The binder covers a mostly helical face of the target, a DUF7768 domain-containing protein from Campylobacter. One helix supplies much of this surface, mixing charged, polar and hydrophobic side chains, and nearby loops and the C-terminal tail complete it. The binder is a nanobody (VHH), which meets this face mainly through its three variable loops, CDR1, CDR2 and CDR3.

Target sequence: MAKLVFVSTPYASIKCKDRDKNYIAKNIALEACHQVRLNGYEPISPVLAWMDVYSELEREKVMKNCEELMRACRYYYFYPCEFSQNSKGMAYERKIARELGVTELKFSIFD

Starting nanobody: QVQLQESGGGLVQPGGSLRLSCAASGTTFRMRFVGWYRQAPGKERELVASIGLAGALYYAESVEGRFTISRDNVKNTLYLQMNSLKPEDTAMYYCRDFIRGSWGQGTQVTVSS

Computed backbone of the complex, before any changes:
């Protein structure tokens, strides 16, 4: 049985130069996916999947894609970093997960 | 909380070398996504080099081939080896932990004849 996990990480809430934002967002998403794998689950990250595919003008389409992806996931993971608390995208994803009954996984990322 | 402390800055002539260190203190904290920024007078901070979780390295074009980032997980210390220094490398250098959003207080590097 697939233990597929929606990996929720920040993008728009990362305030810096655009080039650095994409690099930072990608690495945060990779770190979050690594934590999911270390705990025996299978990650899928909207940031890694669509950051280089859609423009900022297509944000609503990406949000709709995220809703469809969430329906296919058994779990979701809200990655706790400094940019996460002010992320409207992550807050929306958490809201959708709760409406759909998708279970939130929590892992310690600090030793 | 984790505290980051930079050291190793100083005054050096062009072509010289410096090695910056960033020590992390606090509870059992590991540096997982970490890097170096610099800020020259009148400019914004810029990312100079970083190490991602899987060891992926990033270097700004202006420093590639001259600077080397590394990390010692036992000592929980991040390093920046700076070779072939140029006057345009003059800046305050900051260590950052991207996961916690922590910054050090900075160490000054001045490259001048």
């Amino acid at each position: 049985m697939a233990k597929l996990v929606f990996v929720s990480t920040p993008y728009a809430s990362i305030k810096c130069k655009d080039r650095d934002k994409n690099y930072i967002a990608k690495n945060i998403a990779l770190e979050a996916c690594h934590q999911v794998r270390l705990n025996g689950y299978e990650p899928i990250s909207p940031v890694l999947a669509w950051m280089d595919v859609y423009s900022e003008l297509e944000r609503e389409k990406v949000m709709k894609n995220c809703e469809e992806l969430m329906r296919a996931c058994r779990y979701y993971y809200f990655y706790p970093c400094e940019f996460s608390q002010n992320s409207k995208g992550m807050a929306y994803e958490r809201k959708i997960a709760r409406e759909l009954g998708v279970t939130e996984l929590k892992f310690s990322i600090f030793d | 909380q984790v505290q980051l402390q930079e050291s190793g800055g100083g005054l050096v002539q062009p072509g010289g070398s410096l090695r910056l260190s960033c020590a992390a203190s606090g509870t059992t904290f590991r540096m997982r996504f970490v890097g170096w920024y610099r800020q020259a007078p009148g400019k914004e901070r810029e990312l100079v080099a970083s190490i991602g979780l899987a060891g992926a390295l990033y270097y700004a074009e202006s420093v590639e081939g001259r600077f080397t980032i590394s990390r010692d997980n036992v000592k929980n210390t991040l390093y920046l080896q700076m070779n072939s220094l140029k006057p345009e490398d003059t800046a305050m250098y900051y260590c950052r932990d991207f996961i916690r959003g922590s910054w050090g207080q900075g160490t000054q590097v001045t490259v001048s004849s």

Residues are numbered sequentially along each chain, not by an antibody scheme. Every structure and outcome here is computed, so effects on binding are plausible estimates and have not been measured. Each step mutates the best design so far, called the reference, and is compared with it.

## Step 1: Ser50 to Arg

The nanobody's Ser50, in CDR2, lies against the target's Tyr23 and hydrogen-bonds to it. With Arg here, the design scores below the reference, which remains the starting sequence. The prediction finds no reliable placement for the mutant, so there are no new contacts to interpret. A long, charged side chain may simply not fit so close to the tyrosine ring.

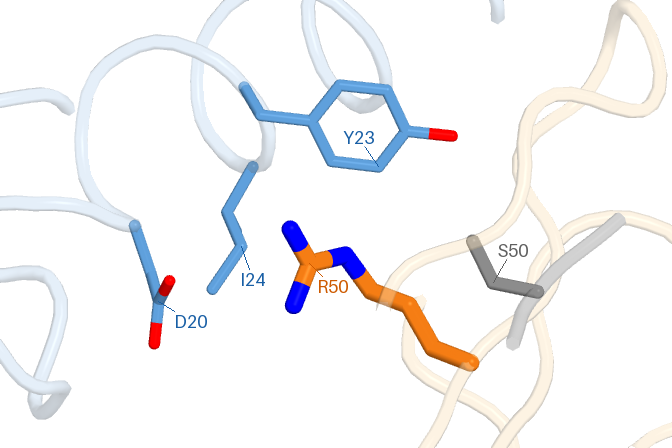
Ser50 to Arg, with the old side chain in gray, the new one in orange, and the target's Asp20, Tyr23 and Ile24 in blue. Throughout, dashed lines are the polar contacts of just the one model drawn; the description keeps to bonds found in a majority of the models.

## Step 2: Ala54 to Tyr, Tyr58 to Lys

Both mutations are in CDR2. Ala54 has no consistent contact with the target, while Tyr58 rests on the target's Arg19 and Tyr23 and hydrogen-bonds to Arg19. The pair scores above the reference, and both are carried forward.

Tyr54 now reaches the target's Leu30, and Lys58 keeps the contact with Tyr23 while giving up Arg19. Covering a leucine with an aromatic ring could help, as could bringing a positive charge near the target's Asp20, but this step cannot separate the two.

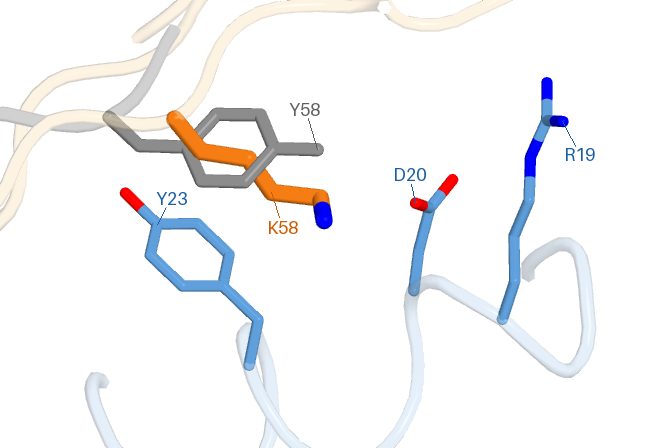
Tyr58 to Lys, shown with the target's Arg19, Asp20 and Tyr23.

## Step 3: Leu53 to Val

In the reference, Leu53 of CDR2 lies across the target's Leu30, Glu31 and His34. Shortening it to Val gives a design that scores far above the reference and replaces it.

Val53 still touches Leu30 and Glu31, leaves His34, and now meets Asn27, to which its backbone makes a hydrogen bond. The nanobody's Phe33 loses contact with the target's Ile28. The smaller side chain probably lets the loop settle closer to the helix, a reminder that more hydrophobic bulk does not always give a better fit.

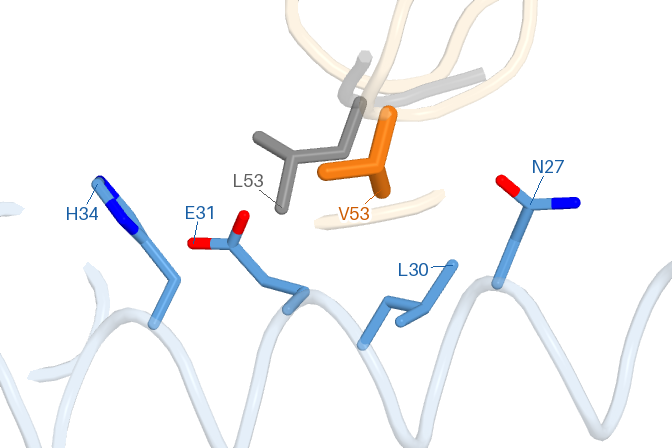
Leu53 to Val, shown with the target's Asn27, Leu30, Glu31 and His34.

## Step 4: Phe33 to Thr, Ile99 to Arg

Phe33 of CDR1 spreads its ring over the target's Tyr23, Ile24 and Asn27, and Ile99 of CDR3 touches Glu31. The double mutant scores far below the reference and is dropped.

The nanobody shifts on the target. Thr33 hydrogen-bonds to Asn27 and Glu31, while Arg99 reaches Tyr79, Cys81 and Glu82 and forms a salt bridge with Asp111. However, position 33 no longer covers Tyr23 and Ile24, and the nanobody's Arg32 loses its salt bridge with Glu31. The new polar contacts apparently do not repay these losses, though either mutation could be responsible.

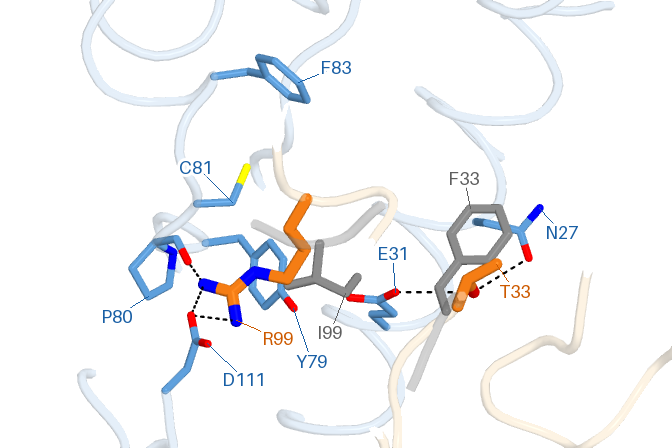
Ile99 to Arg and Phe33 to Thr, with the old binder laid onto the new pose, near target residues including Asn27, Glu31, Tyr79, Cys81 and Asp111.

## Step 5: Ser50 to His

Ser50 still hydrogen-bonds to the target's Tyr23, and this time it becomes His. The result scores far below the reference, so Ser stays.

His50 touches Tyr23 without the hydrogen bond. Some contacts appear elsewhere, but the nanobody's Leu47 comes away from Asp20 and its Val53 from Asn27. Taken with the Arg mutant, this suggests that the site suits a small hydrogen-bonding side chain and that larger ones disturb the fit.

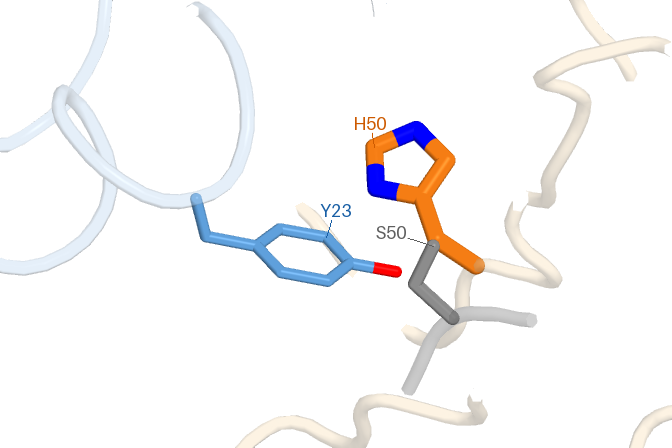
Ser50 to His, shown with the target's Tyr23.

## Step 6: Arg32 to Gly

Arg32, in CDR1, lies against the target's Glu31 and His34 and forms a salt bridge with Glu31. Removing its side chain yields a design that scores below the reference and is not kept.

Gly32 only grazes Glu31. The nanobody's Val53 and Tyr54 pick up contacts with His34, but Val53 loses its hold on Asn27. The missing charge pair is the likeliest cost, and glycine may also loosen the loop.

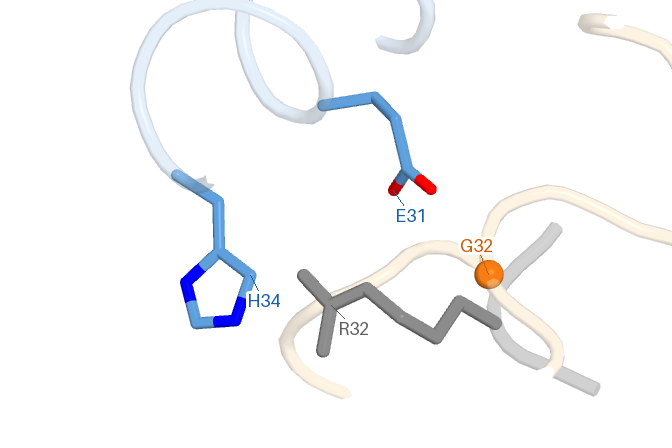
Arg32 to Gly, shown with the target's Glu31 and His34.

## Step 7: Phe33 to Leu, Gly101 to Asn

Phe33 covers the target's Tyr23, Ile24 and Asn27, whereas Gly101 of CDR3 hardly reaches Glu82. This combination scores far below the reference and is set aside.

The model cannot settle on a binding position, so contacts offer no explanation. Leu may be a poor substitute for a flat ring, or CDR3 may need the backbone freedom of glycine.

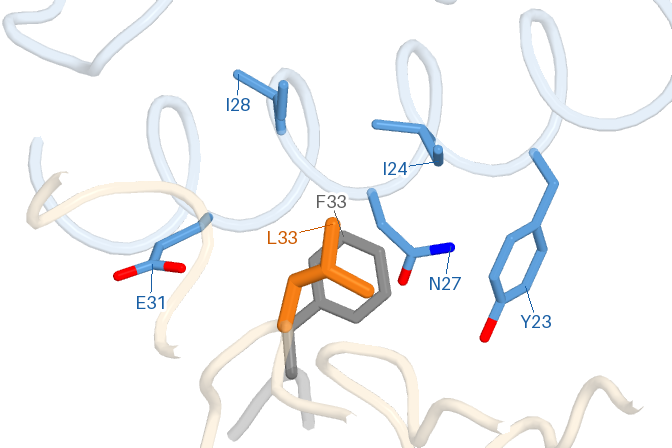
Phe33 to Leu, shown with the target's Tyr23, Ile24, Asn27, Ile28 and Glu31.

## Step 8: Arg32 to Gly, Lys58 to Met

Each of these residues forms a salt bridge in the current reference: Arg32 with the target's Glu31, and Lys58 with Asp20. They also touch His34 and Tyr23, respectively. Without them the design scores far below the reference, and both are retained.

Gly32 makes no lasting contact, and Met58 keeps Tyr23 but cannot pair with Asp20. The fall is larger than for Gly32 alone. Since Met resembles Lys in length and flexibility, the lost charge plausibly accounts for the difference.

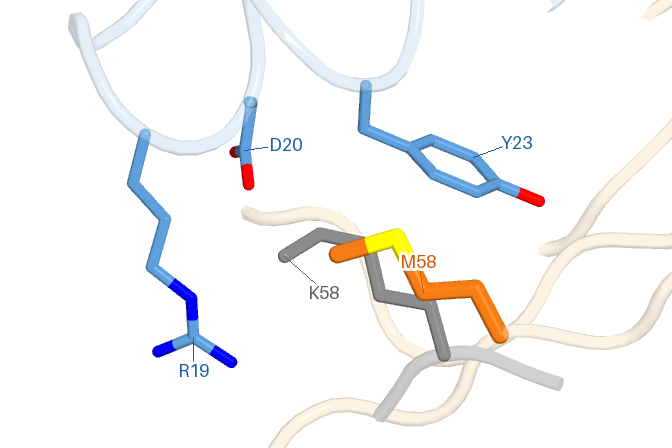
Lys58 to Met, shown with the target's Arg19, Asp20 and Tyr23.

## Step 9: Arg32 to Lys, Val53 to Ile

These are conservative mutations of Arg32, which touches the target's Glu31 and His34, and Val53, which touches Asn27, Leu30 and Glu31. Together they score below the reference, and neither is adopted.

Lys32 preserves the salt bridge with Glu31 but loses His34. Ile53 preserves the backbone hydrogen bond to Asn27 but no longer packs against that residue. Shape therefore seems to matter along with chemical class, although the cost cannot be assigned to one position.

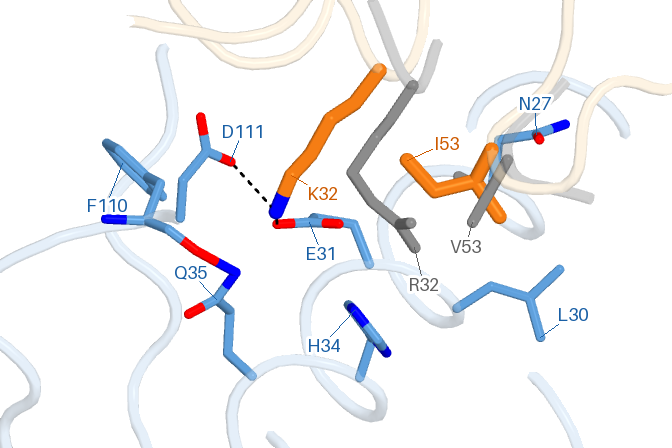
Val53 to Ile and Arg32 to Lys, near target residues including Asn27, Leu30, Glu31 and His34.

## Step 10: Lys58 to Asp

This mutation reverses the charge of Lys58, which pairs with the target's Asp20 and leans on Tyr23. The mutant scores far below the reference, leaving Lys in place.

Asp58 still touches Tyr23 and finds a salt bridge of its own, with Arg19. One salt bridge is evidently not as good as another. The carboxylate may be repelled by Asp20, and its short side chain has less to lay against the tyrosine.

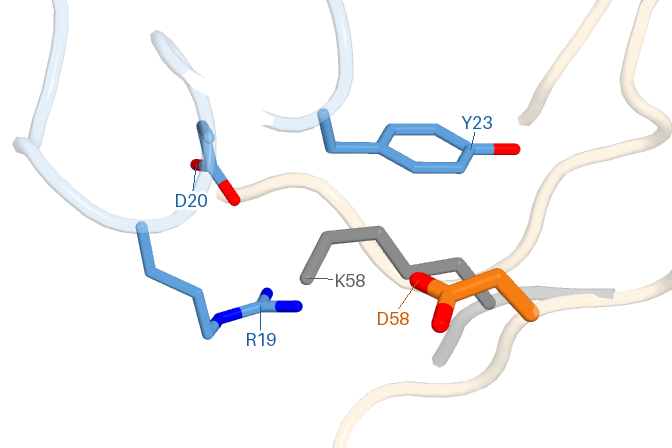
Lys58 to Asp, shown with the target's Arg19, Asp20 and Tyr23.

## Step 11: Phe33 to Met, Ile99 to Gly

The nanobody's Phe33 sits on the target's Tyr23, Ile24 and Asn27, and its Ile99 on Glu31. After both mutations the design scores far below the reference and is discarded.

Met33 reaches the same residues as Phe did, and both new residues make backbone hydrogen bonds to Glu31. Yet the pose moves, Arg32 no longer packs against Glu31 and His34, and the nanobody's Asp97 comes close to the like-charged Glu31. Trading a rigid ring and a branched side chain for flexible residues may remove the support that holds the original pose.

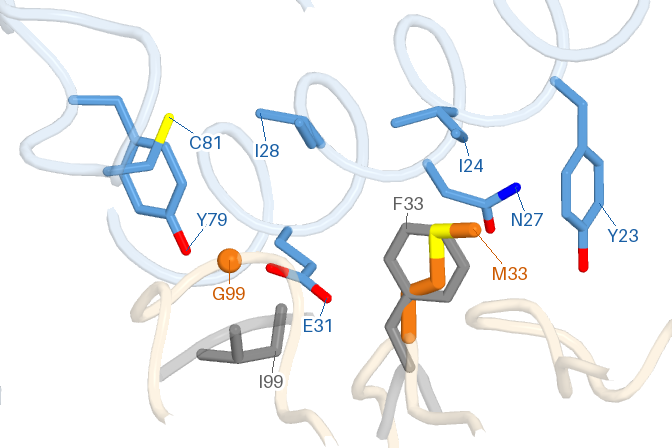
Phe33 to Met and Ile99 to Gly, near target residues including Tyr23, Ile24, Asn27 and Glu31.

## Step 12: Phe33 to Ile, Ile51 to Ala

Here the ring over the target's Tyr23, Ile24 and Asn27 is replaced along with Ile51 of CDR2, which only brushes Tyr23. The design scores far below the reference, and neither mutation survives.

No dependable pose emerges. Ile51 usually points into a nanobody's core, so Ala could destabilize CDR2. Still, every design lacking Phe33 has fallen sharply, which suggests that the ring matters, even though it was never mutated alone.

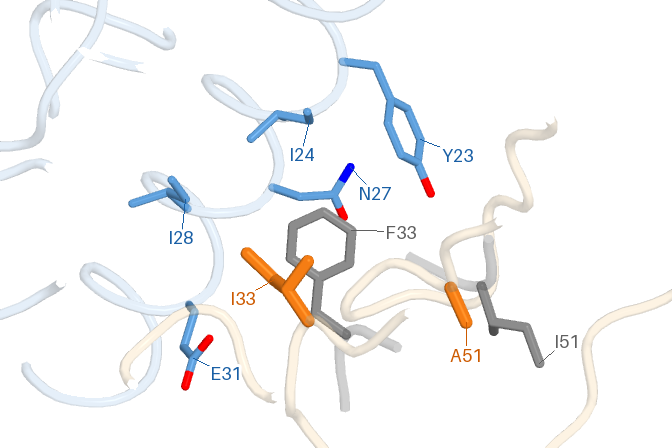
Phe33 to Ile and Ile51 to Ala, shown with the target's Tyr23, Ile24, Asn27, Ile28 and Glu31.

## Step 13: Gly52 to Asn, Lys58 to Tyr

Gly52 of CDR2 makes only slight contact with the target's Tyr23 and Asn27, and Lys58 touches Tyr23 and pairs with Asp20. The pair scores about level with the reference, which stays unchanged.

Asn52 packs against Asn27 and hydrogen-bonds to it, while Tyr58 keeps Tyr23 without the salt bridge. Elsewhere, the nanobody's Arg32 trades His34 for Ile109, and Phe33 regains Ile28. A gain at position 52 may be cancelling a loss at 58, or both may be nearly neutral.

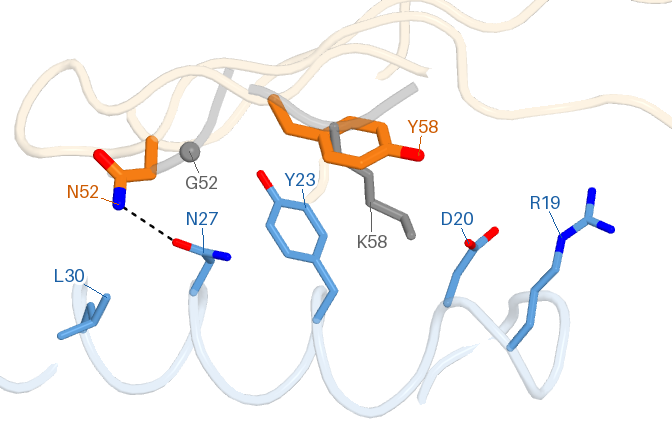
Gly52 to Asn and Lys58 to Tyr, shown with the target's Arg19, Asp20, Tyr23, Asn27 and Leu30.

## Step 14: Tyr54 to Gln, Arg100 to Gln

Tyr54 rests on the target's Leu30, and Arg100 of CDR3 on Phe110 in the tail. With Gln at both positions, the design scores much the same as the reference and is not taken up.

Gln54 maintains the Leu30 contact, while Gln100 scarcely reaches Ile109 and Phe110. Unless opposing effects cancel, neither the ring at 54 nor the charge at 100 appears essential.

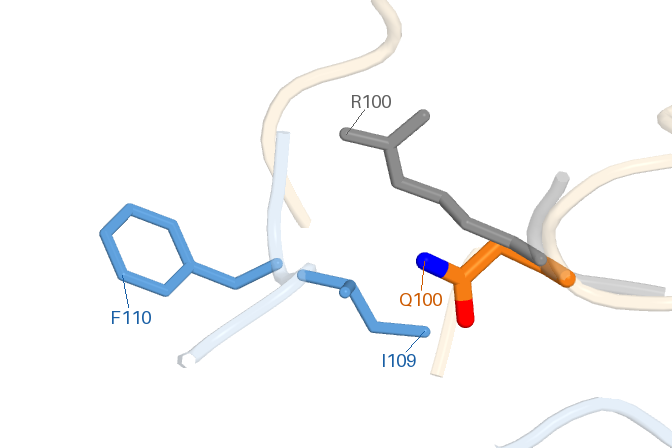
Arg100 to Gln, shown with the target's Ile109 and Phe110.

## Step 15: Gly52 to Asn, Arg100 to Ser

Gly52, loosely adjacent to the target's Tyr23 and Asn27, is now mutated together with Arg100, which lies on Phe110. This design scores above the reference and takes its place.

Asn52 again hydrogen-bonds to Asn27, and Ser100 is almost clear of the target. As in step 13, Phe33 reaches Ile28 and Arg32 hydrogen-bonds to the backbone of Ile109, so these changes probably follow from Asn52. Amide side chains pair well because each can donate and accept hydrogen bonds. The better outcome this time could reflect keeping Lys58, shrinking residue 100, or both.

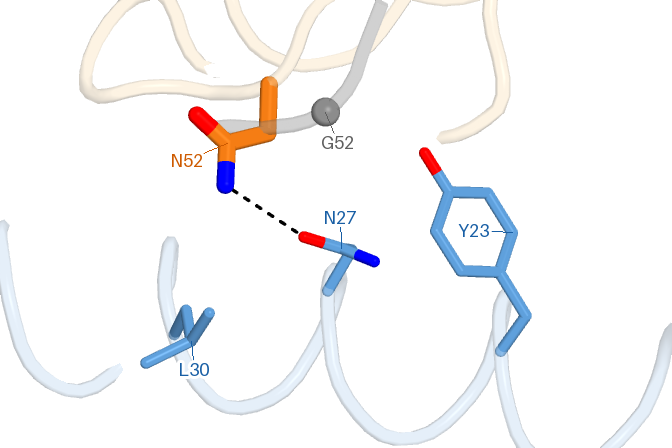
Gly52 to Asn, shown with the target's Tyr23, Asn27 and Leu30.

## Step 16: Thr28 to Gly, Val34 to Thr

Both positions belong to CDR1. Thr28 touches the target's terminal Asp111, and Val34 has no regular contact with the target. The double mutant scores above the reference, and both mutations are kept.

Gly28 forms a backbone-to-backbone hydrogen bond with Asp111, perhaps because glycine lets the loop approach the tail more closely. Thr34 remains out of contact, so any contribution it makes is presumably indirect.

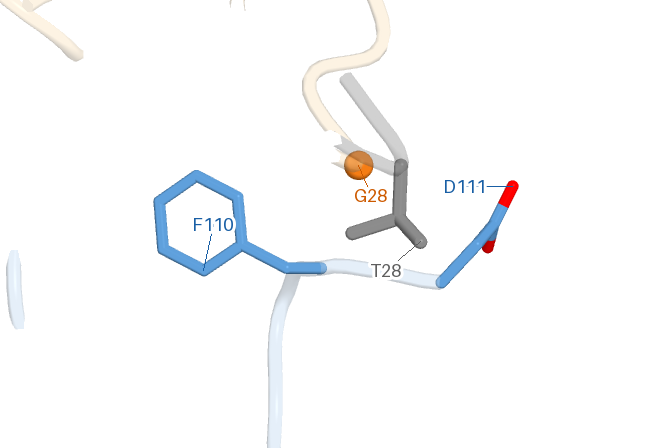
Thr28 to Gly, shown with the target's Phe110 and Asp111.

## The resulting design

The design from step 16 is the best overall. It scores far above the start and has a confidently predicted interface. It carries Gly28, Thr34, Asn52, Val53, Tyr54, Lys58 and Ser100.

Final nanobody: QVQLQESGGGLVQPGGSLRLSCAASGTGFRMRFTGWYRQAPGKERELVASINVYGALKYAESVEGRFTISRDNVKNTLYLQMNSLKPEDTAMYYCRDFISGSWGQGTQVTVSS

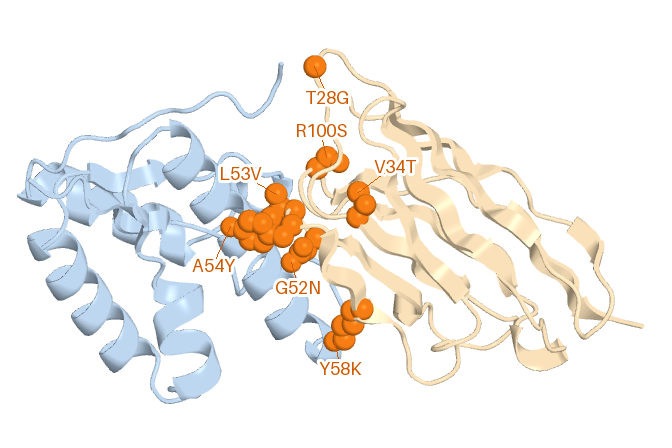
The whole final complex, with the target in pale blue, the nanobody in pale orange, and side chains that differ from the start as orange spheres.

## What this target wants from a binder

The predictions favor a close fit along the target helix from Tyr23 to His34. On the nanobody, that means the Phe33 ring over Tyr23, Ile24, Asn27 and Ile28, a small Ser50 hydrogen-bonded to Tyr23, and a compact Val53 near Glu31. Asn52 appears to be a good partner for the target's Asn27.

They also favor positive side chains near the target's acidic residues: Arg32 at Glu31, and Lys58 beside Tyr23 and Asp20, although the Asp20 salt bridge is absent from the final model. At the edges, that model has the nanobody's Gly28 and Arg30 holding Asp111, its framework Glu44 paired with Lys17, and its Ile99 against Tyr79 and Cys81. Positions 54 and 100 look more tolerant.

The predictions argue against bulk at position 50, Leu at 53, an acid at 58 and removing the side chain of Arg32. With less certainty, they also argue against replacing Phe33 or Ile99. New hydrogen bonds and salt bridges are not expected to strengthen binding if they come at the expense of the fit along the central helix.